Substitutions in a minibinder designed against a cyanobacterial lipoprotein

The target was a lipoprotein from a cyanobacterium.

Target sequence: MKISYFLLSLLIIGCADSKTSSCRQLFNFTSTLQETITNLDDNNLQAIADTANTFELTSQAIANYNFEDANLGNNAIQLSQIYQAYADNTRDFVDAYQIKNQEKGILSQQNLTDLFIQQRQLVEQINNYCNQ

Starting binder sequence: EEEEKEEIFEELKEQAEELKKAAEKFKKNGDDTTQLDFQVLFFEFISLVPRYMFSDSSDGKSDKKPFKSKIIDDLIDLFREIFKLMKEKAAE

Predicted complex (target, then binder):
Amino acid sequence: MKISYFLLSLLIIGCADSKTSSCRQLFNFTSTLQETITNLDDNNLQAIADTANTFELTSQAIANYNFEDANLGNNAIQLSQIYQAYADNTRDFVDAYQIKNQEKGILSQQNLTDLFIQQRQLVEQINNYCNQ
Amino acid sequence: EEEEKEEIFEELKEQAEELKKAAEKFKKNGDDTTQLDFQVLFFEFISLVPRYMFSDSSDGKSDKKPFKSKIIDDLIDLFREIFKLMKEKAAE
Repeated sequence: MKISYFLLSLLIIGCADSKTSSCRQLFNFTSTLQETITNLDDNNLQAIADTANTFELTSQAIANYNFEDANLGNNAIQLSQIYQAYADNTRDFVDAYQIKNQEKGILSQQNLTDLFIQQRQLVEQINNYCNQ
Repeated sequence: EEEEKEEIFEELKEQAEELKKAAEKFKKNGDDTTQLDFQVLFFEFISLVPRYMFSDSSDGKSDKKPFKSKIIDDLIDLFREIFKLMKEKAAE
């Protein structure tokens, strides 16, 4: 009985460590995105453009990380693609605003809205997986 | 035209107010929130800012925007407060 509980404890810890550590690492990567709020100013176009740089770096960090949990790794790749697309469309918005290209500005706004919807769905999926 | 822009702005104002309510609720319920839950709200906020800036049409009348930018400024302050609380909790 003592040996049985000890072996079961070791098995449970090993399985949870792979999934738990992968989920924690993904959360750690995404936490750097909150740093963009520190200097954000809706009256400063450069502050908007700077968020694109942070999202792109976060996207690259996630995409380059070898997640031990394969299911989370697939979700993480999808999340990194959303963050890269955010960076691309935010830069398109900034450019459109500076050159007063309304069509490009509207398109980049529509794409950002679509990315928000995609991110919401993906995050729900990730949270469900990471929480059981 | 002018009427169409006003309708879009009112929709953006409503979206910003609903986002503010959701963020305030998130702040109160912080026990079970993950960084990704916060990111959903933050991403919605970030996607709203470009739409608001184009709706304001700042080609020489940008000094009229204080009423519109106050809601965005309130959201910026709220997200900063939530971020600070989450960092303090992680440091425990």

All structures and outcomes described here were computed, and none was tested by experiment.

The first candidate changed phenylalanine 45 to isoleucine in the binder's second helix, and with this substitution in place, predicted affinity was lower. The phenylalanine had rested against target Ile37 and Leu40, whereas the variant could not be placed reliably on the target. Isoleucine is also hydrophobic, but its shorter, branched side chain may not have reached as far as the ring.

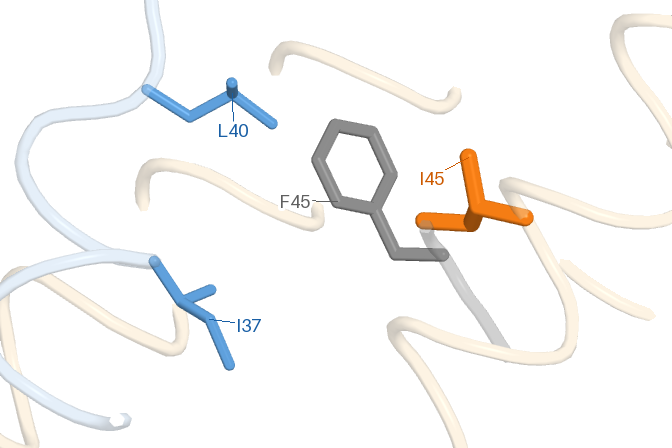
Phenylalanine 45 to isoleucine beside target Ile37 and Leu40, with the old side chain in gray, the new one in orange and target residues in blue. Only one of the repeated predictions is pictured each time, with dashes for its possible hydrogen bonds; the discussion ignores those that don't recur across predictions.

Changing phenylalanine 38 to asparagine, on the same helix, appeared to diminish predicted affinity. The ring had lain against target Gln34, and no dependable complex emerged without it. A small polar amide probably covered less of that surface.

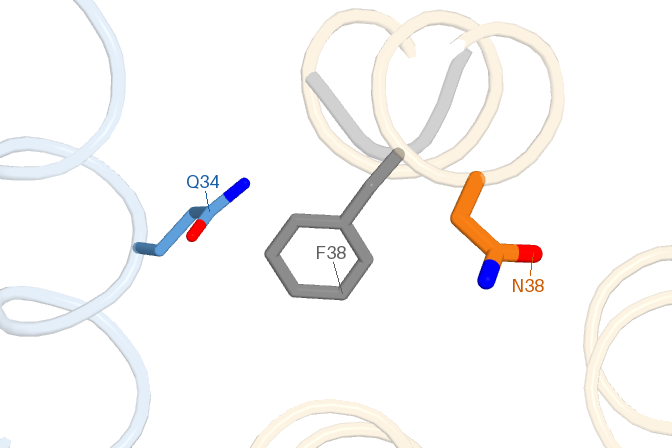
Phenylalanine 38 to asparagine near target Gln34.

According to the structural model, glutamine 39 to histidine decreased binding. The glutamine had packed against target Thr30 and hydrogen-bonded to its backbone. The variant's position was uncertain, but a rigid imidazole may have been unable to make the bond formed by the flexible amide.

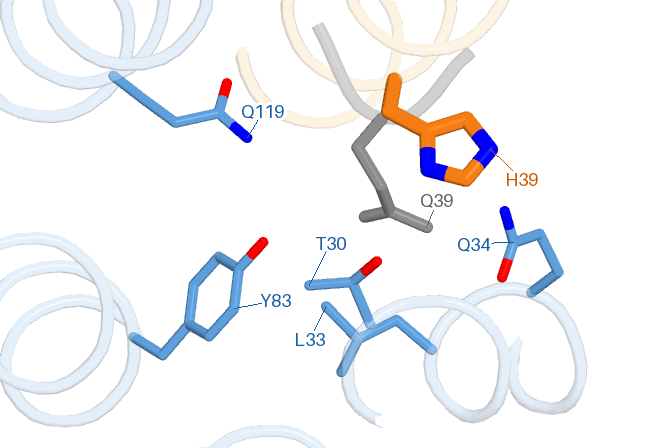
Glutamine 39 to histidine, overlaid on the parent's pose, near target Thr30, Leu33 and Gln34.

With arginine 51 changed to tyrosine, the candidate underperformed the parent in prediction. The arginine, further along the second helix, had leaned on target Gln109, while the tyrosine variant had no well-defined placement. A long, flexible side chain may have suited this polar neighbor better than a stiff ring.

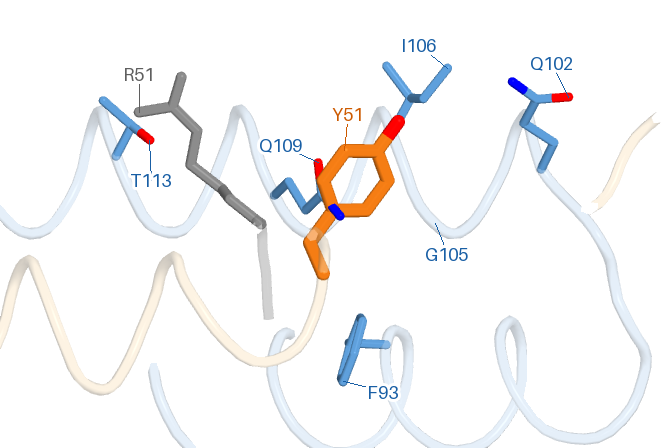
Arginine 51 to tyrosine, overlaid on the parent's pose, near target Gly105, Ile106 and Gln109.

Once glutamate 44 to phenylalanine was in the sequence, expected affinity fell. The glutamate had packed against target Phe116, but offering that residue an aromatic partner gave no credible complex. The substitution also removed a negative charge near target Arg120, which may have contributed.

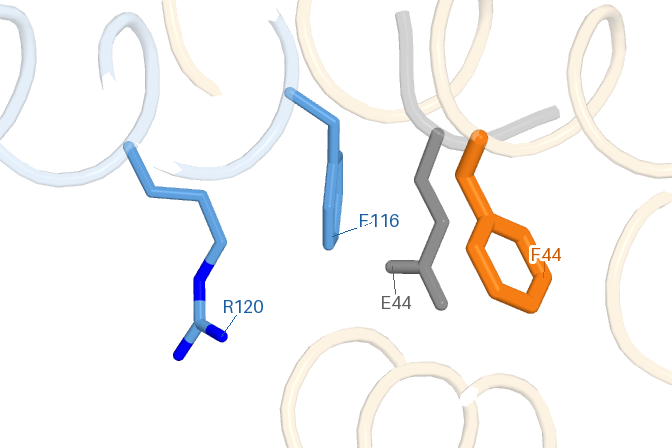
Glutamate 44 to phenylalanine near target Phe116 and Arg120.

Glutamine 39 to proline seemed to weaken predicted binding and left the binder's position unresolved. Proline cannot donate a hydrogen bond to the backbone of target Thr30 and tends to distort helices. Together with the histidine result, this suggested that the reach and amide of glutamine mattered here. The starting design remained the parent.

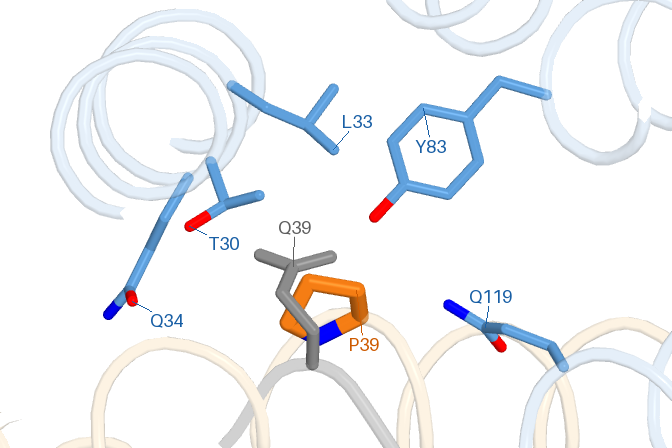
Glutamine 39 to proline near target Thr30, Leu33 and Gln34.

In the structural model, phenylalanine 42 to isoleucine combined with phenylalanine 54 to tryptophan increased binding. Binder Ile42 kept the contact with target Ile37 and added Gln34. Binder Trp54 retained the phenylalanine's contacts with target Phe93, Gln102, Gly105 and Gln109 and extended to Ala96, Tyr97 and Asn101. Elsewhere, binder Ile46 gained target Phe55, and binder Val40 lost target Arg120. The larger indole plausibly filled the space beside the small glycine and alanine, although neither substitution was tested alone. Both were carried forward.

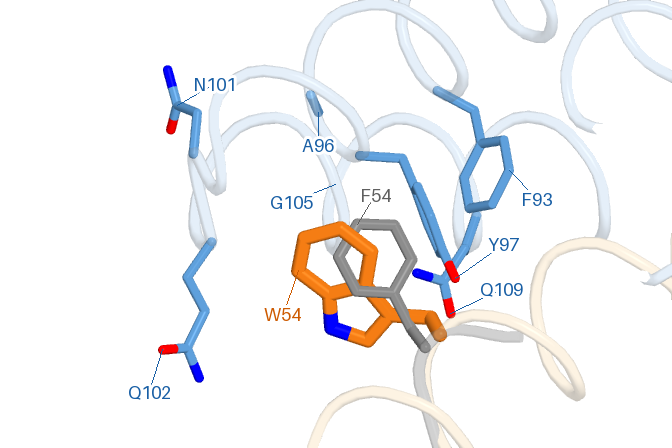
Phenylalanine 54 to tryptophan among target Phe93, Ala96, Tyr97 and Gly105.

A candidate pairing phenylalanine 38 to proline with phenylalanine 43 to threonine fell far short of the parent in prediction. Binder Phe38 had touched target Gln34, and binder Phe43 had occupied a largely hydrophobic pocket formed by target Phe55, Ile82, Tyr83, Tyr86, Leu115, Phe116 and Gln119. The variant yielded no reliable arrangement. Threonine probably left the pocket underfilled, and proline may have disturbed the helix, but the two effects could not be separated.

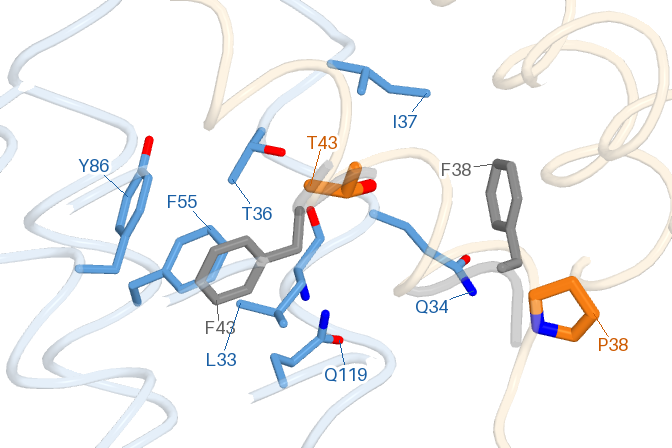
Phenylalanine 43 to threonine and phenylalanine 38 to proline, overlaid on the parent's pose, near target Gln34, Phe55 and Tyr86.

With leucine 36 to tryptophan and proline 50 to asparagine in the sequence, predicted affinity was much lower. The leucine had fitted among target Phe27, Thr30, Val123 and Ile126, and the proline had met target Phe93 and Leu112. No trustworthy complex was obtained. Crowding by tryptophan, a polar amide on a hydrophobic surface, or both could have been responsible.

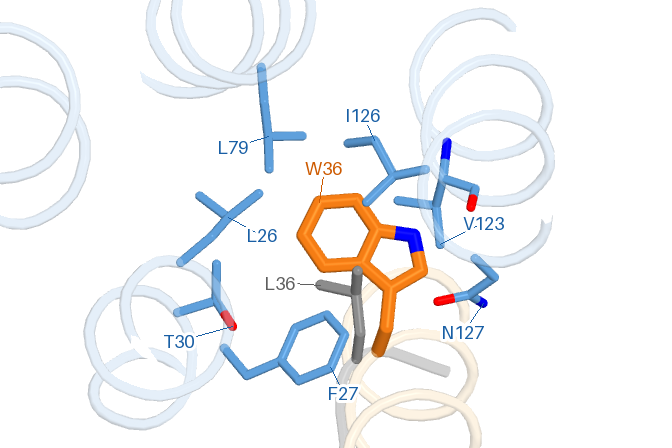
Leucine 36 to tryptophan, overlaid on the parent's pose, among target Phe27, Thr30, Val123 and Ile126.

Valine 40 to isoleucine seemed to leave predicted affinity about the same. The valine had touched target Gln119 and Val123, and the isoleucine kept only Val123, while binder Gln35 and Phe83 picked up target Phe27 and Glu35, respectively. The site apparently tolerated the extra carbon without benefiting from it, and the parent kept its valine.

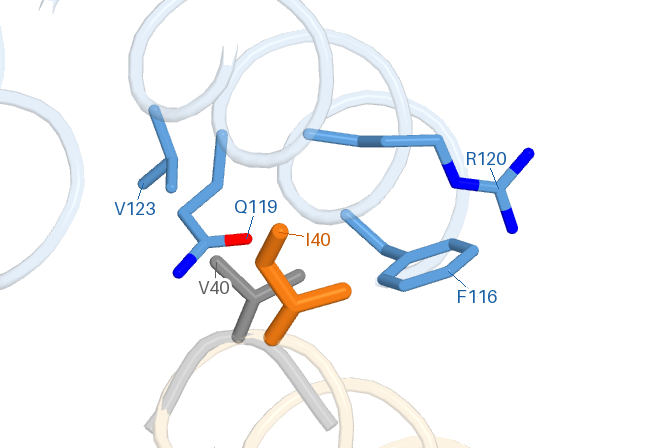
Valine 40 to isoleucine near target Gln119 and Val123.

According to the model, valine 49 to isoleucine increased binding. This second-helix side chain stayed against target Asp42 and exchanged target Ile48 for Leu40, which binder Ile46 now touched as well. The added length may have improved hydrophobic packing around that leucine. This candidate became the parent.

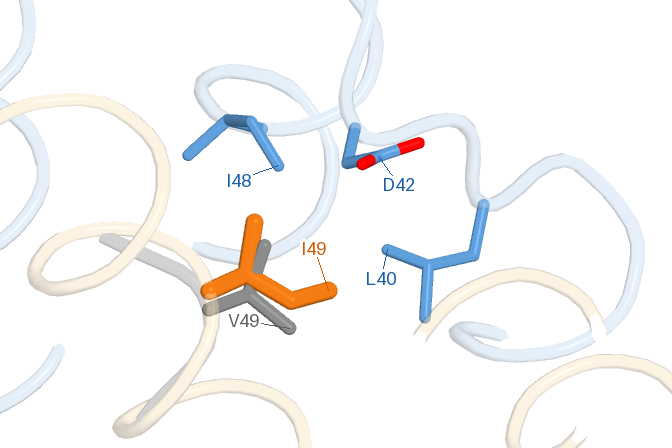
Valine 49 to isoleucine near target Leu40, Asp42 and Ile48.

Changing phenylalanine 79 to tyrosine, in the third helix, gave a candidate predicted to outperform the parent. Both rings packed against target Ile37, and the hydroxyl made no evident bond to the target, so the local contacts did not explain the gain. Elsewhere, binder Gln39 gained hydrogen bonds to the backbone and side chain of target Thr30, and binder Phe45 gained target Ile37. Binder Phe38, Ile42 and Ile46 lost target Gln34, Ile37 and Leu40, respectively. A small shift of the interface may have been involved, and the tyrosine was carried forward.

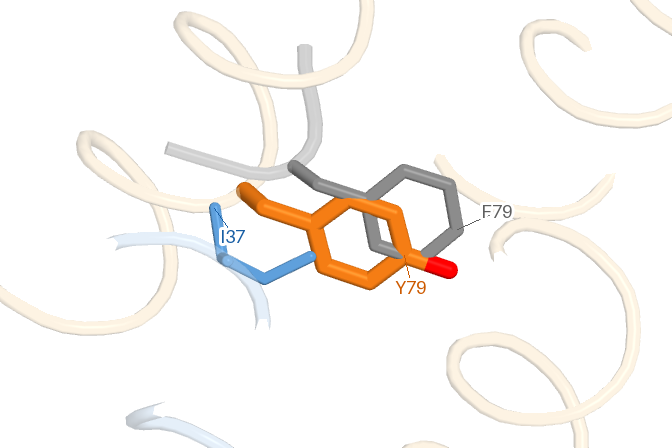
Phenylalanine 79 to tyrosine beside target Ile37.

Once methionine 53 to tyrosine was introduced, computed affinity dropped sharply. The methionine had nestled among target Leu45, Ile48, Phe93 and Tyr97, whereas the tyrosine kept only Ile48 and met Asn44. Phe67, in a binder loop, also lost target Asn43, Asn44 and Ile48, although binder Ile42 gained target Leu33 and Ile37. The rigid ring probably could not follow the pocket as methionine did and may have displaced the loop.

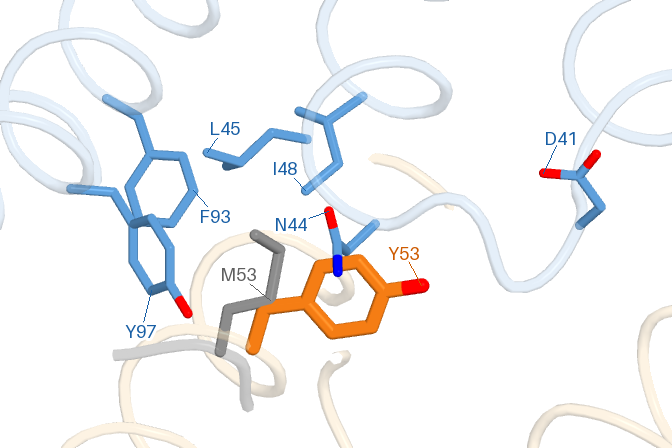
Methionine 53 to tyrosine near target Asn44, Leu45, Ile48, Phe93 and Tyr97.

Glutamine 15 to lysine, in the first helix, appeared to diminish predicted affinity greatly. The glutamine had made no persistent target contact, but the lysine brought a positive charge close to target Arg120, suggesting repulsion. Binder Gln39 lost its bond to the side chain of target Thr30, and binder Phe67 lost target Asn43 and Asn44 while gaining Asp42. New contacts of binder Phe38 and Ile42 with target Gln34 and Ile37 evidently did not compensate.

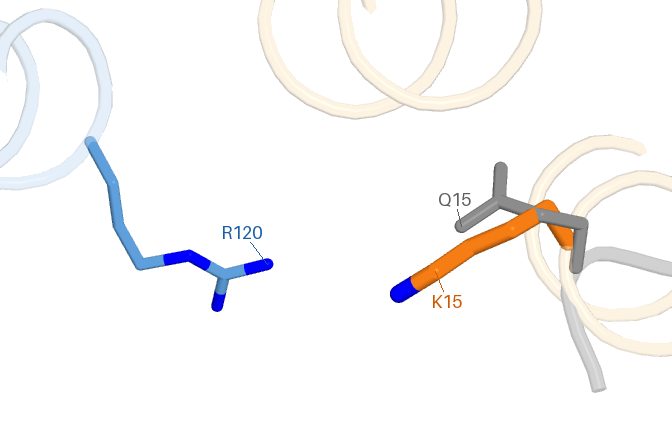
Glutamine 15 to lysine near target Arg120.

In the structural model, phenylalanine 43 to threonine together with glutamate 44 to leucine decreased binding substantially, and the complex was poorly defined. In the parent, Phe43 filled its hydrophobic pocket, while Glu44 lay against target Phe116 and formed a salt bridge with target Arg120. Neither new side chain was likely to take over its predecessor's role. The result agreed with the earlier substitutions at both positions but did not show which mattered more.

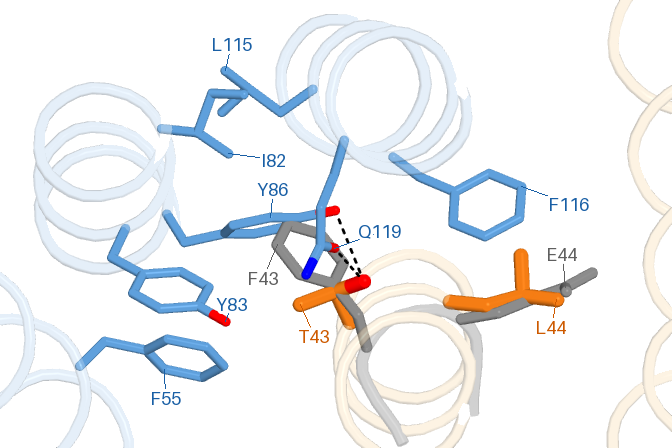
Phenylalanine 43 to threonine and glutamate 44 to leucine near target Phe55, Tyr86 and Phe116.

With tryptophan 54 changed to lysine, the candidate ranked far below the parent in prediction and had no dependable placement. The indole had spread from target Phe93 and Tyr97 across to Gly105 and Gln109. A narrow, charged side chain probably could not cover this surface, consistent with a preference for a broad aromatic ring.

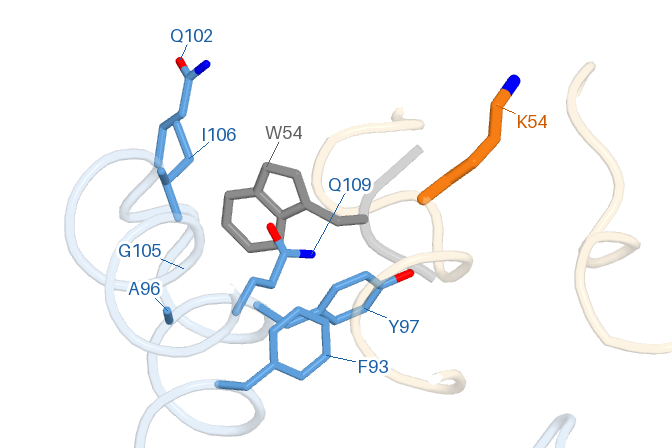
Tryptophan 54 to lysine near target Phe93, Tyr97, Gly105 and Gln109.

When threonine 34 to glutamate and serine 57 to glutamate were introduced together, predicted affinity was much lower. Binder position 34 had no lasting target contact before or after, and Glu57 lost the serine's packing against target Tyr97. Binder Gln39 lost its hydrogen bonds to target Thr30, and binder Phe67 lost target Asn43, while binder Ile42 and Met86 gained target Ile37 and Gln34. The lost contacts may have contributed, but neither glutamate could be singled out.

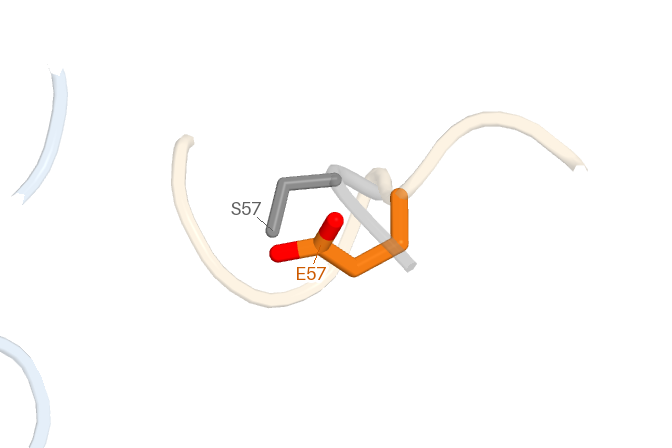
Serine 57 to glutamate, with the parent overlaid on the new pose and no target residue close enough to be drawn.

The best design overall carried phenylalanine 42 to isoleucine, valine 49 to isoleucine, phenylalanine 54 to tryptophan and phenylalanine 79 to tyrosine. Its interface was modelled with confidence, and it was predicted to bind far better than the starting design.

Final binder sequence: EEEEKEEIFEELKEQAEELKKAAEKFKKNGDDTTQLDFQVLIFEFISLIPRYMWSDSSDGKSDKKPFKSKIIDDLIDLYREIFKLMKEKAAE

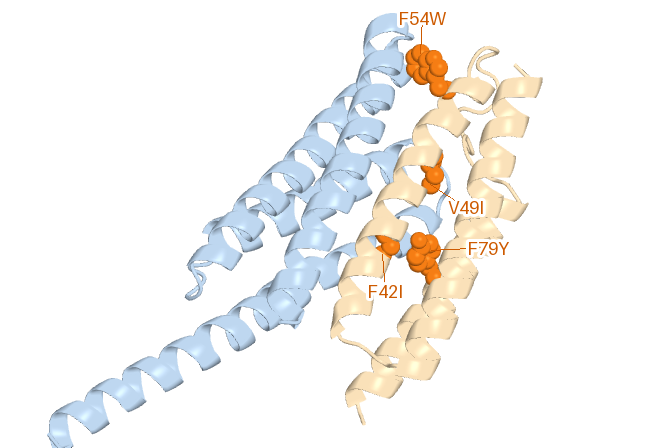
The final complex, with the target in pale blue, the binder in pale orange and the side chains that differ from the start as orange spheres.

The predictions favored a binder whose second helix presented closely fitting hydrophobic side chains. Leu36 sat against target Phe27 and Val123, Phe43 in the pocket around target Phe55 and Tyr86, and Pro50 against target Phe93, although these positions were changed only in pairs. Single substitutions supported phenylalanine at 45, isoleucine at 49, flexible methionine at 53 and a broad ring at 54, with tyrosine at 79 in the third helix covering target Ile37. The favored polar residues were Gln39 for hydrogen bonding to target Thr30, Arg51 beside target Gln109, and Glu44, which joined binder Glu18 in pairing with target Arg120. The predictions argued against positive charge near that arginine, rigid rings at 39, 44, 51 or 53, and small or polar replacements for the interface aromatics at 38, 43 and 54.